The surface that the binder covers is a helical face of the target, a PLD phosphodiesterase domain-containing protein, of which the sequence here may be a single domain. The face combines a greasy patch of leucine and phenylalanine with a cluster of acidic side chains. The binder is a minibinder of 94 residues. All structures and outcomes below are computed; nothing has been measured in the laboratory.

Target sequence: MCPGSIEPFMHKGDWAIHEVLPSLLSEIGPADIRIATFSISEDSLRPLFFLADDKKITGLTLLLDTTVKRHKLDLLLFASNITPRIRIDSCHAKVLLVENDKYQFGIAGSANLNQNHRWENGFYFTSGKHFNYFLEMFEQAYNQAISYEILE

Starting binder sequence: EDEEDEEDEEDGGGAFRRLYRIIQTAFYKAGIKNKKKAKEFARFIFEEFSIKELIKLRKEVRRVLRRTGSYKELFEFLIEKLEEKGLDVSEYLQ

Predicted structure:
Amino acid sequence: MCPGSIEPFMHKGDWAIHEVLPSLLSEIGPADIRIATFSISEDSLRPLFFLADDKKITGLTLLLDTTVKRHKLDLLLFASNITPRIRIDSCHAKVLLVENDKYQFGIAGSANLNQNHRWENGFYFTSGKHFNYFLEMFEQAYNQAISYEILE
Amino acid sequence: EDEEDEEDEEDGGGAFRRLYRIIQTAFYKAGIKNKKKAKEFARFIFEEFSIKELIKLRKEVRRVLRRTGSYKELFEFLIEKLEEKGLDVSEYLQ
């Protein structure tokens, strides 16, 4: 994995974000994960649950849209069993950030944390300027967001 | 053999993680004594049950353990639940 890389992608349901993580973590080892997304599903959360139980995830931080709290309470309950770091805000971003002591990998694009058969596009990037930008913005957004248990 | 699960009453902060581990324990103690297969069994249940079904299953698992104190009874209960869903359980029986 070359530092400072950024590469475009566009595909129609060829892969989903939750399918990337097992392969990536197998290659780079346990890592910290940050996800900002508008929407989540059971099919995306189950792999995270299994990866966390297998100690392949050293930390997980979720920034989710307010509609998830309104319509997907069972999913939020399940997610809270994976991580206590869940916050809610008005969020239409779709960002995955993965890092450990040696590697940094990010994806920013159109696809939420779910499987679909639509055309989706985006960029993936490694350590460098783009990863650092999204990491900084993610932390800012997460720190401004509120805990899901407070939302009504 | 099953006393460690009655003190946990939180419905939010660990219920699914605890269920996942209780299922593995029941399989290991009453089914096949293989930790890898025990994990595969618990994963199979978590893949085949919806989250709503897992919420219900947790309550039933707690009730079976409180009533019987038996991981054998719990394992048989879990097999019956999988059979009720029409799932093939043959690789978990030996």

On the target, one stretch of the site runs from E42 through L45, R46, F49 and F50 to D53 and D54; the other comprises D74, L75, L77, F78 and N81. The starting binder meets them with three helices and the loops beside them. On helix 2, F16 lies against L77, F78 and N81, and Y20 against F49, F50 and D53, while the R17 side chain hydrogen-bonds to the backbone of N81 and I82. On helix 3, K39 forms a salt bridge with D54, R43 rests on F50, and F46 reaches F49, F50 and F78. On helix 4, I51 covers E42, D74, L75 and F78, K52 pairs with D74, and I55 also touches D74. Backbone hydrogen bonds from the binder to E42, R46 and N81 complete the interface.

The first variant carries E47Q, on helix 3. Note re E47Q: it is predicted to improve affinity for the target. In the starting design, the binder's E47 rests on F50; Q47 makes only light contact with R46 and F50. Elsewhere, Y20 gains a hydrogen bond to D53 but loses its packing on F50, and R43 gains a salt bridge with D53. A likely reason is that a neutral side chain suits this acidic neighborhood better than a negative one. Q47 is carried forward.

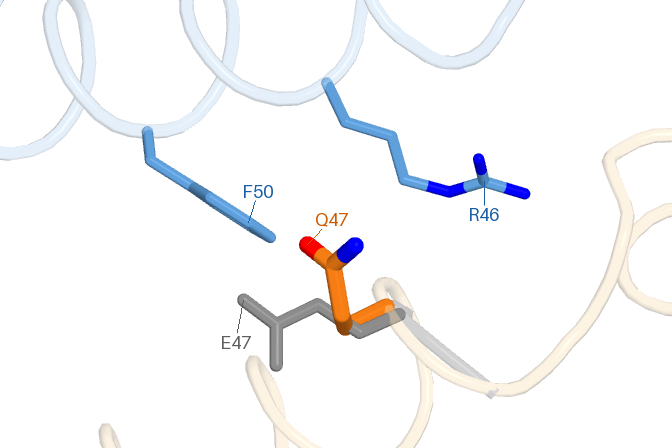
The E47Q mutation, with the old side chain in gray, the new one in orange and target residues R46 and F50 in blue. In every panel, a dashed line is a polar contact in that particular model; the discussion ignores those that don't recur across predictions.

The next variant joins R17L on helix 2 to I51F at the start of helix 4. The modeled complex suggests that R17L+I51F, versus the running best, tightens binding to the target. L17 keeps the packing on F49 and the backbone hydrogen bond to N81, but gives up the arginine side chain's hydrogen bond to the N81 backbone. F51 keeps all the contacts of I51 and adds L45 and R46, while I55 loses its contact with D74. The larger aromatic side chain plausibly fills the greasy patch better, though the pair does not show how much each mutation contributes. Both stay in the running best.

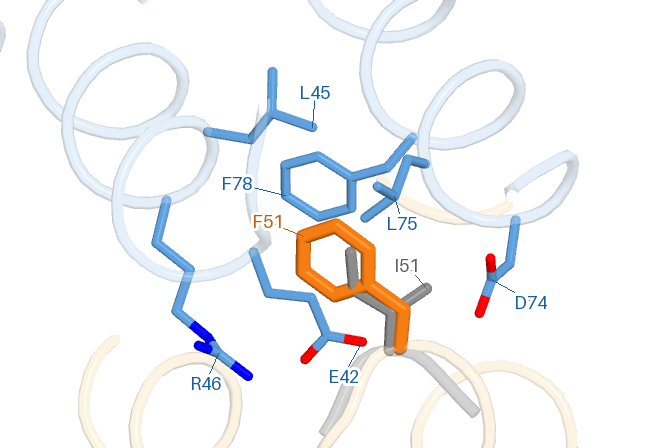
The I51F mutation, shown with target residues E42, L45, R46, D74, L75 and F78.

Two helix 3 positions change together in K39Y+R43M. Should the binder carry K39Y+R43M, its affinity for the target is predicted to fall sharply. In the running best, K39 and R43 both form salt bridges with D53 and D54, and R43 also packs on F50 and hydrogen-bonds to its backbone. The variant's pose is too uncertain for its new contacts to be read. Both mutations remove a positive charge facing two aspartates, a probable cause of the loss, but the pair cannot divide the blame. The running best is unchanged.

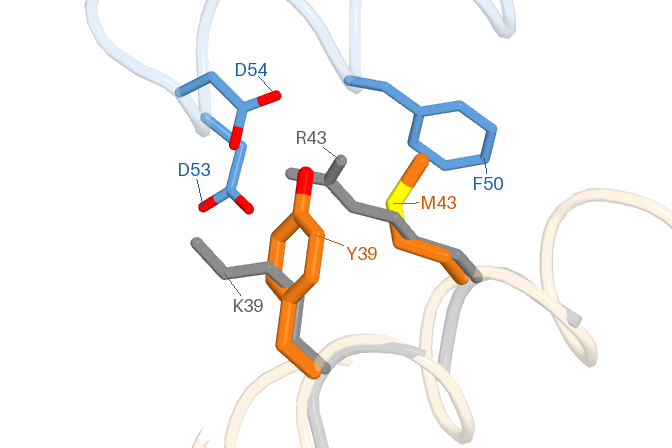
The K39Y and R43M mutations laid onto the earlier design's pose, with target residues F50, D53 and D54.

Another variant combines I22M on helix 2 with I55L and V61A on helix 4. Note re I22M+I55L+V61A: the trio is predicted to improve affinity for the target. Positions 22 and 61 have no steady contact with the target before or after. I55 only grazes D74, whereas L55 packs on L77, and K52 now packs on D74. Leucine against leucine is a sensible hydrophobic match, but the contacts cannot rule out a contribution from the other two mutations. All three are carried forward.

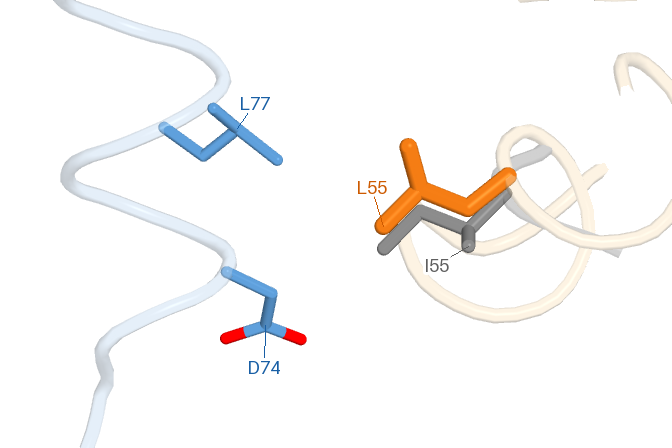
The I55L mutation, shown beside target residues D74 and L77.

F46E replaces a helix 3 phenylalanine with glutamate. The modeled complex suggests that F46E, versus the running best, greatly loosens binding to the target. F46 packs on F49, F50 and F78, and its backbone hydrogen-bonds to R46. No reliable placement emerges for E46, so its contacts remain unknown. A charged side chain is probably a poor substitute for an aromatic one among three phenylalanines. F46 stays.

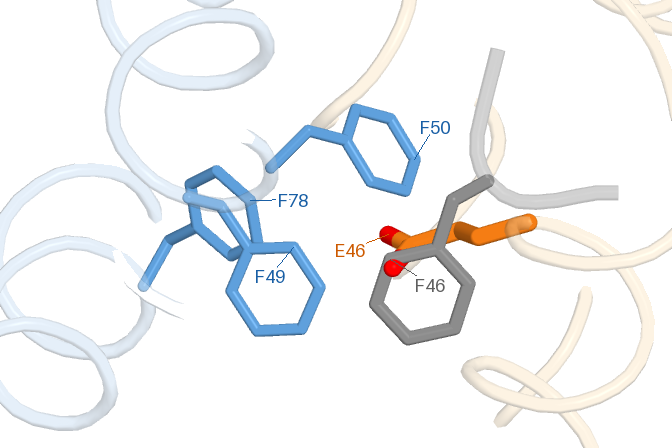
The F46E mutation, shown with target residues F49, F50 and F78.

In Y20F+Q47R, the first mutation is on helix 2 and the second on helix 3. Should the binder carry Y20F+Q47R, its affinity for the target is predicted to fall by a wide margin. F20 still packs on F49 and D53 but loses the tyrosine's hydrogen bond to D53. R47, like Q47, makes only slight contact with R46 and F50, and K52 no longer packs on D74. The missing hydroxyl may matter, yet R47 also places a positive charge near R46, and the two effects are not separated. Neither mutation is kept.

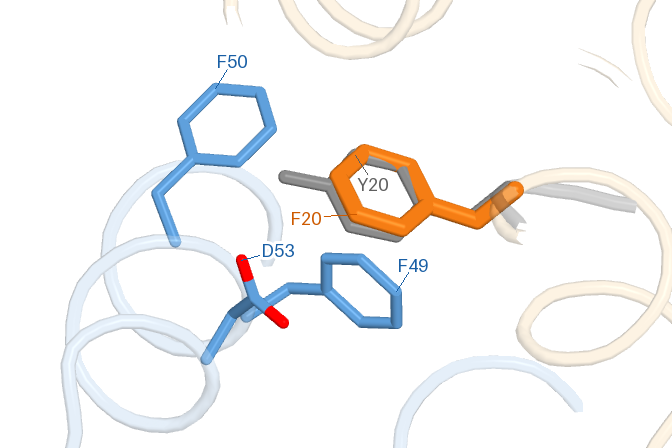
The Y20F mutation, shown with target residues F49, F50 and D53.

F16M exchanges an aromatic side chain on helix 2 for a flexible, unbranched one. Note re F16M: it is predicted to weaken affinity for the target severely. F16 packs on L77, F78 and N81; M16 keeps F78, N81 and the backbone hydrogen bond to N81, but loses L77. The loss of the aromatic ring is a reasonable explanation, although the drop looks large for one missing contact. The running best retains F16.

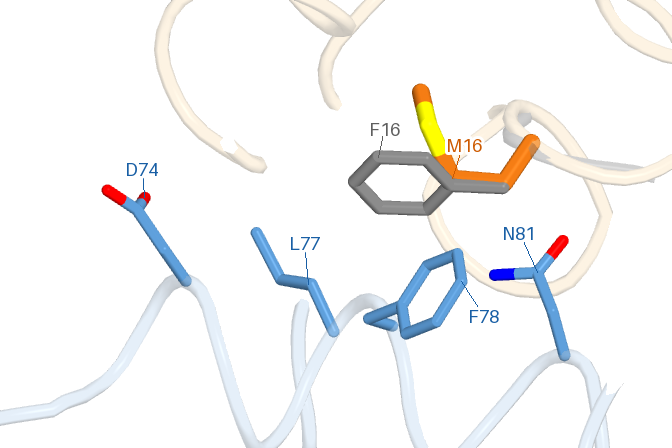
The F16M mutation, shown with target residues D74, L77, F78 and N81.

Y20D+R43Q+L55F alters helices 2, 3 and 4 at once. The modeled complex suggests that Y20D+R43Q+L55F, versus the running best, loosens binding to the target by a large margin. Before the change, Y20 packs on F49 and D53 and hydrogen-bonds to D53, R43 pairs with D53 and D54 while engaging F50, and L55 packs on L77. The new arrangement cannot be modeled with confidence. D20 adds a negative charge near acidic residues and Q43 removes a positive one, so charge is a likely factor, but no single mutation can be held responsible. The running best is retained.

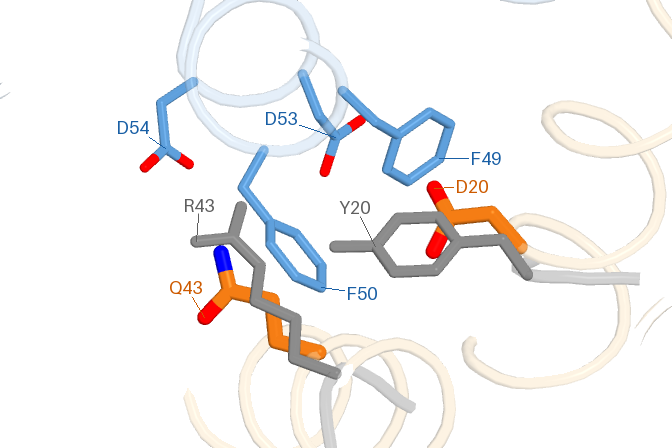
The Y20D and R43Q mutations, shown with target residues F49, F50, D53 and D54.

K39Y now appears alone on helix 3. Should the binder carry K39Y, its affinity for the target is predicted to fall steeply. K39 forms salt bridges with D53 and D54, while Y39 merely brushes D53. L17 gains packing on N81, which evidently does not compensate. The simplest inference is that this spot needs a positive charge, which tyrosine lacks. K39 remains in place.

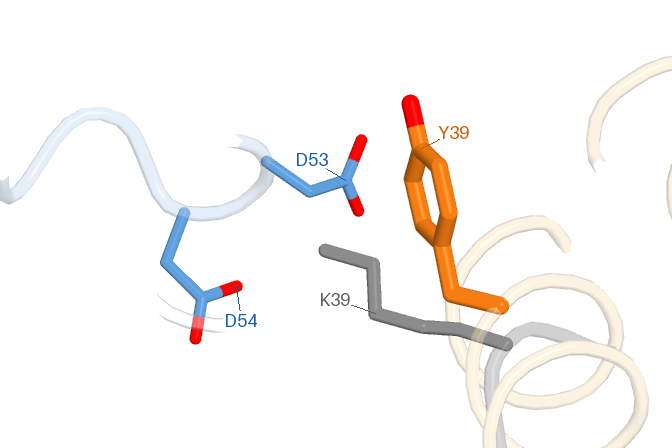
The K39Y mutation, shown with target residues D53 and D54.

G12E, in the loop before helix 2, is paired with F51I on helix 4. Note re G12E+F51I: the pair is predicted to weaken affinity for the target. G12 has no steady contact in the running best, whereas E12 packs on L77. I51 keeps E42, D74, L75 and F78 but loses L45 and R46; L17 gains N81 and K52 loses D74. The smaller isoleucine probably covers less of the patch, though G12E may share in the loss. G12 and F51 are kept.

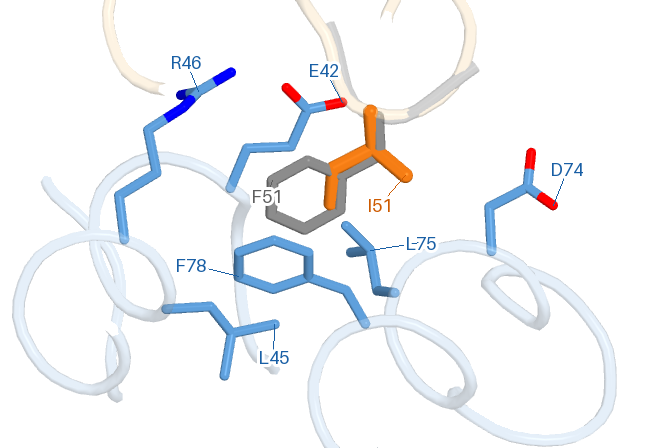
The F51I mutation, shown with target residues E42, L45, R46, D74, L75 and F78.

S50R+F51L changes the last loop residue before helix 4 and the first position covered here on that helix. The modeled complex suggests that S50R+F51L, versus the running best, loosens binding to the target. S50 lightly touches E42 and R46; R50 packs on E42 and forms a salt bridge with it, but also sits close to the like-charged R46. L51 keeps E42, L75 and F78 while losing L45, R46 and D74. The lost aromatic coverage may outweigh the new salt bridge, but the mutations are not tested separately. The running best stands.

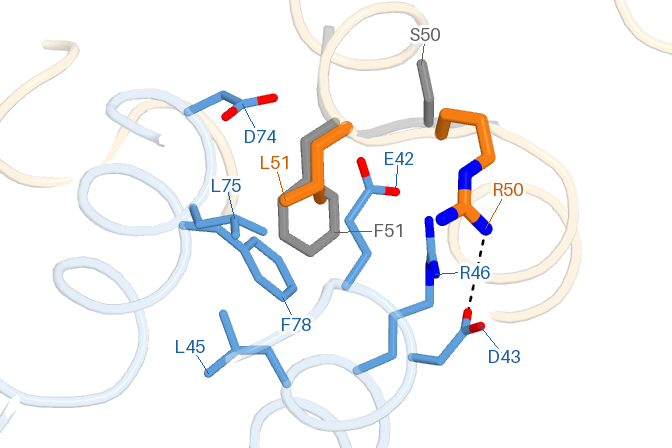
The S50R and F51L mutations, shown with target residues E42, D43, L45, R46, D74, L75 and F78.

L17P on helix 2 is combined with S50N in the loop and F51T on helix 4. Should the binder carry L17P+S50N+F51T, its affinity for the target is predicted to fall heavily. P17 packs on F49 and N81 but loses the backbone hydrogen bond to N81, consistent with proline having no backbone hydrogen to give. N50 touches E42 and R46 as lightly as serine does. T51 hydrogen-bonds to E42 but packs only on D74 and F78. Further away, F16 exchanges L77 for F49, K39 loses its salt bridge with D53, and F46 loses F78. The damage is widespread and cannot be assigned to one mutation; none is adopted.

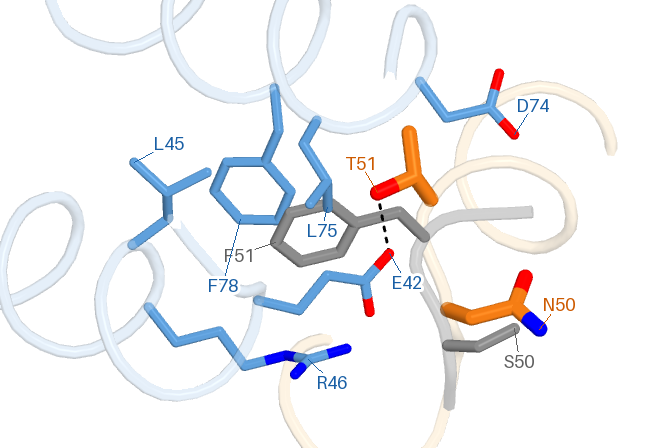
The S50N and F51T mutations, shown with target residues E42, L45, R46, D74, L75 and F78.

F16N+Y20F+F51I changes two helix 2 positions and one on helix 4. Note re F16N+Y20F+F51I: the combination is predicted to weaken affinity for the target drastically. F16 covers L77, F78 and N81, Y20 engages F49 and D53, and F51 spans both parts of the site. The variant's contacts cannot be stated with confidence. Replacing F16 with a small polar side chain plausibly hurts, but the other two mutations may contribute. The running best is unaltered.

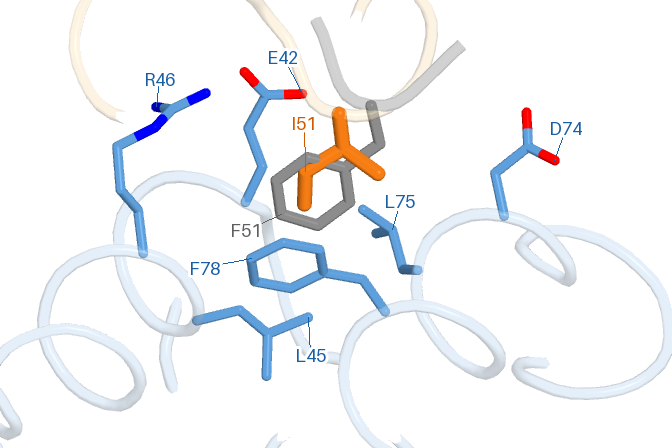
The F51I mutation, shown with target residues E42, L45, R46, D74, L75 and F78.

F46D places a shorter acidic side chain at the helix 3 position already tried with glutamate. The modeled complex suggests that F46D, versus the running best, strongly loosens binding to the target. F46 packs on F49, F50 and F78; where D46 settles is unclear. As with F46E, a negative charge probably suits this aromatic pocket badly. Phenylalanine is retained.

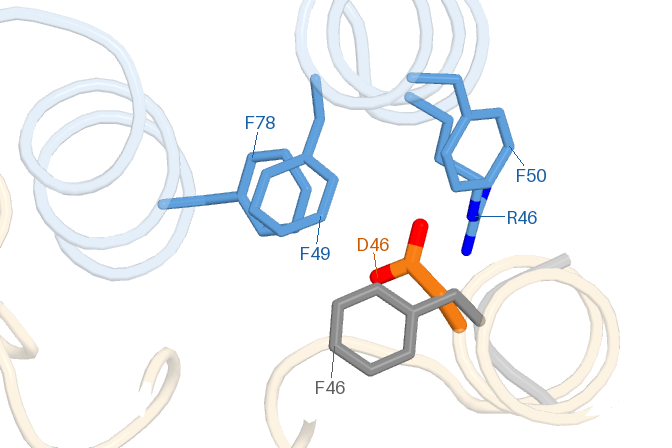
The F46D mutation laid onto the earlier design's pose, with target residues R46, F49, F50 and F78.

F16M returns alongside L17F on helix 2 and F51K on helix 4. Should the binder carry F16M+L17F+F51K, its affinity for the target is predicted to fall far. The running best uses F16 against L77, F78 and N81, L17 against F49, and F51 across six target residues. The replacements have no dependable pose. F16M is already costly alone, and a charged lysine is probably ill-suited to the greasy part of F51's site, but the share due to each mutation is unknown. All three original residues stay.

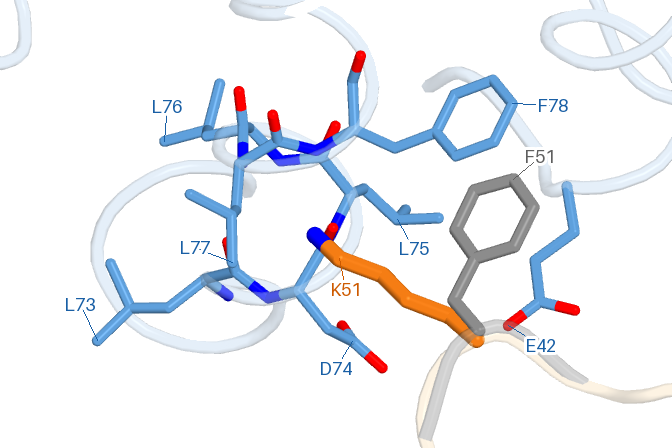
The F51K mutation laid onto the earlier design's pose, with target residues E42, L73, D74, L75, L76, L77 and F78.

A15K lies near the start of helix 2. Note re A15K: it is predicted to leave affinity for the target about as it is. The backbone hydrogen bond to N81 is present with either residue, and the lysine side chain adds no listed contact. That unchanged contact probably explains the result. With no predicted gain, A15 remains in the running best.

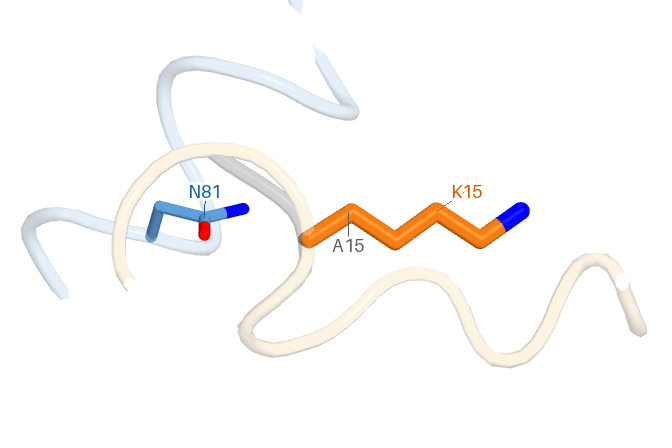
The A15K mutation, shown with target residue N81.

S50E puts a negative charge in the loop before helix 4. The modeled complex suggests that S50E, versus the running best, loosens binding to the target. Serine and glutamate alike only skim E42 and R46, so the contacts do not explain the decline. Repulsion from E42 is possible, but R46 is also nearby and could offset it. S50 is kept.

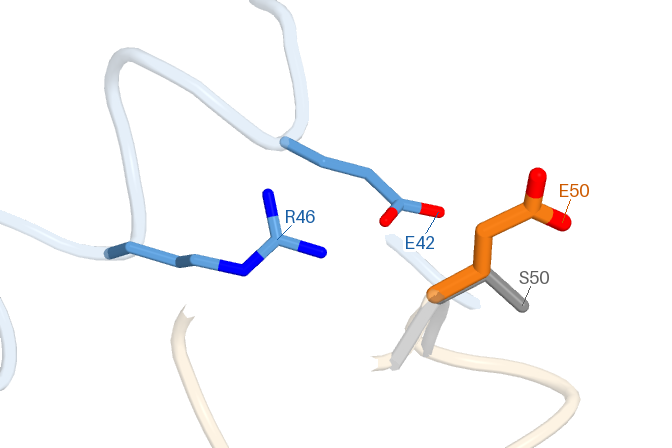
The S50E mutation, shown with target residues E42 and R46.

R43F tests an aromatic side chain at a charged helix 3 position. Should the binder carry R43F, its affinity for the target is predicted to fall sharply. R43 packs on F50, hydrogen-bonds to its backbone and forms salt bridges with D53 and D54; the contacts of F43 cannot be resolved. Phenylalanine could in principle suit F50, but it cannot replace the positive charge facing the aspartates, which is the likely cost. The running best keeps R43.

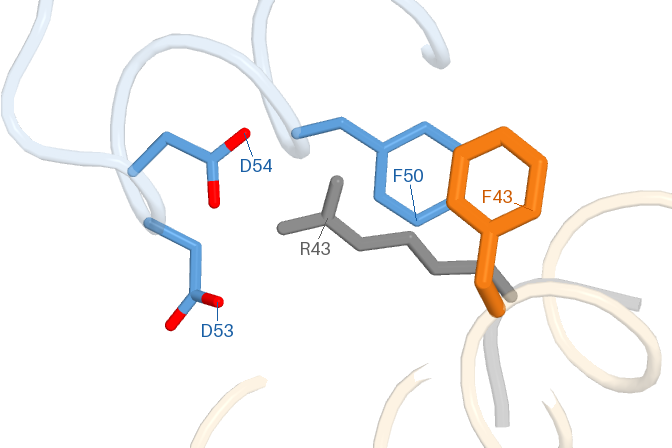
The R43F mutation, shown with target residues F50, D53 and D54.

The overall best design therefore carries R17L, I22M, E47Q, I51F, I55L and V61A relative to the start, and its predicted affinity is far better.

Final binder sequence: EDEEDEEDEEDGGGAFLRLYRMIQTAFYKAGIKNKKKAKEFARFIFQEFSFKELLKLRKEARRVLRRTGSYKELFEFLIEKLEEKGLDVSEYLQ

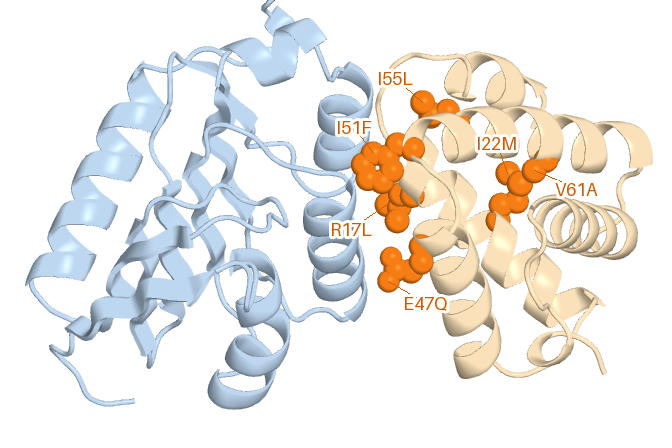
The whole final complex, with the target in pale blue, the binder in pale orange and the side chains that differ from the start as orange spheres.

For this target, the predictions favor a binder that matches two kinds of surface. Facing D53 and D54, they favor positive side chains at binder positions 39 and 43: K39Y and R43F are each costly alone. Among F49, F50 and F78, position 46 favors phenylalanine, and both acidic replacements are predicted to be severely damaging. Position 16 likewise favors phenylalanine against L77, F78 and N81, since even methionine falls well short.

Other lessons are less certain. Phenylalanine at position 51 belongs to an improved pair, and every variant that replaces it does worse, but always with other mutations present. Tyrosine at position 20 offers both an aromatic ring and a hydrogen bond to D53; its replacements also fail only in combinations. Leucine at positions 17 and 55 fits the greasy surface in the best design, without its separate benefit being known. Neutral glutamine is favored over glutamate at position 47, while position 15 tolerates lysine without gain. At position 50, small, uncharged serine is the safer choice: glutamate is predicted to be worse alone, and arginine and asparagine appear only in losing combinations. Above all, the predictions advise against giving up positive charge opposite the aspartates or placing acidic side chains among the target's phenylalanines.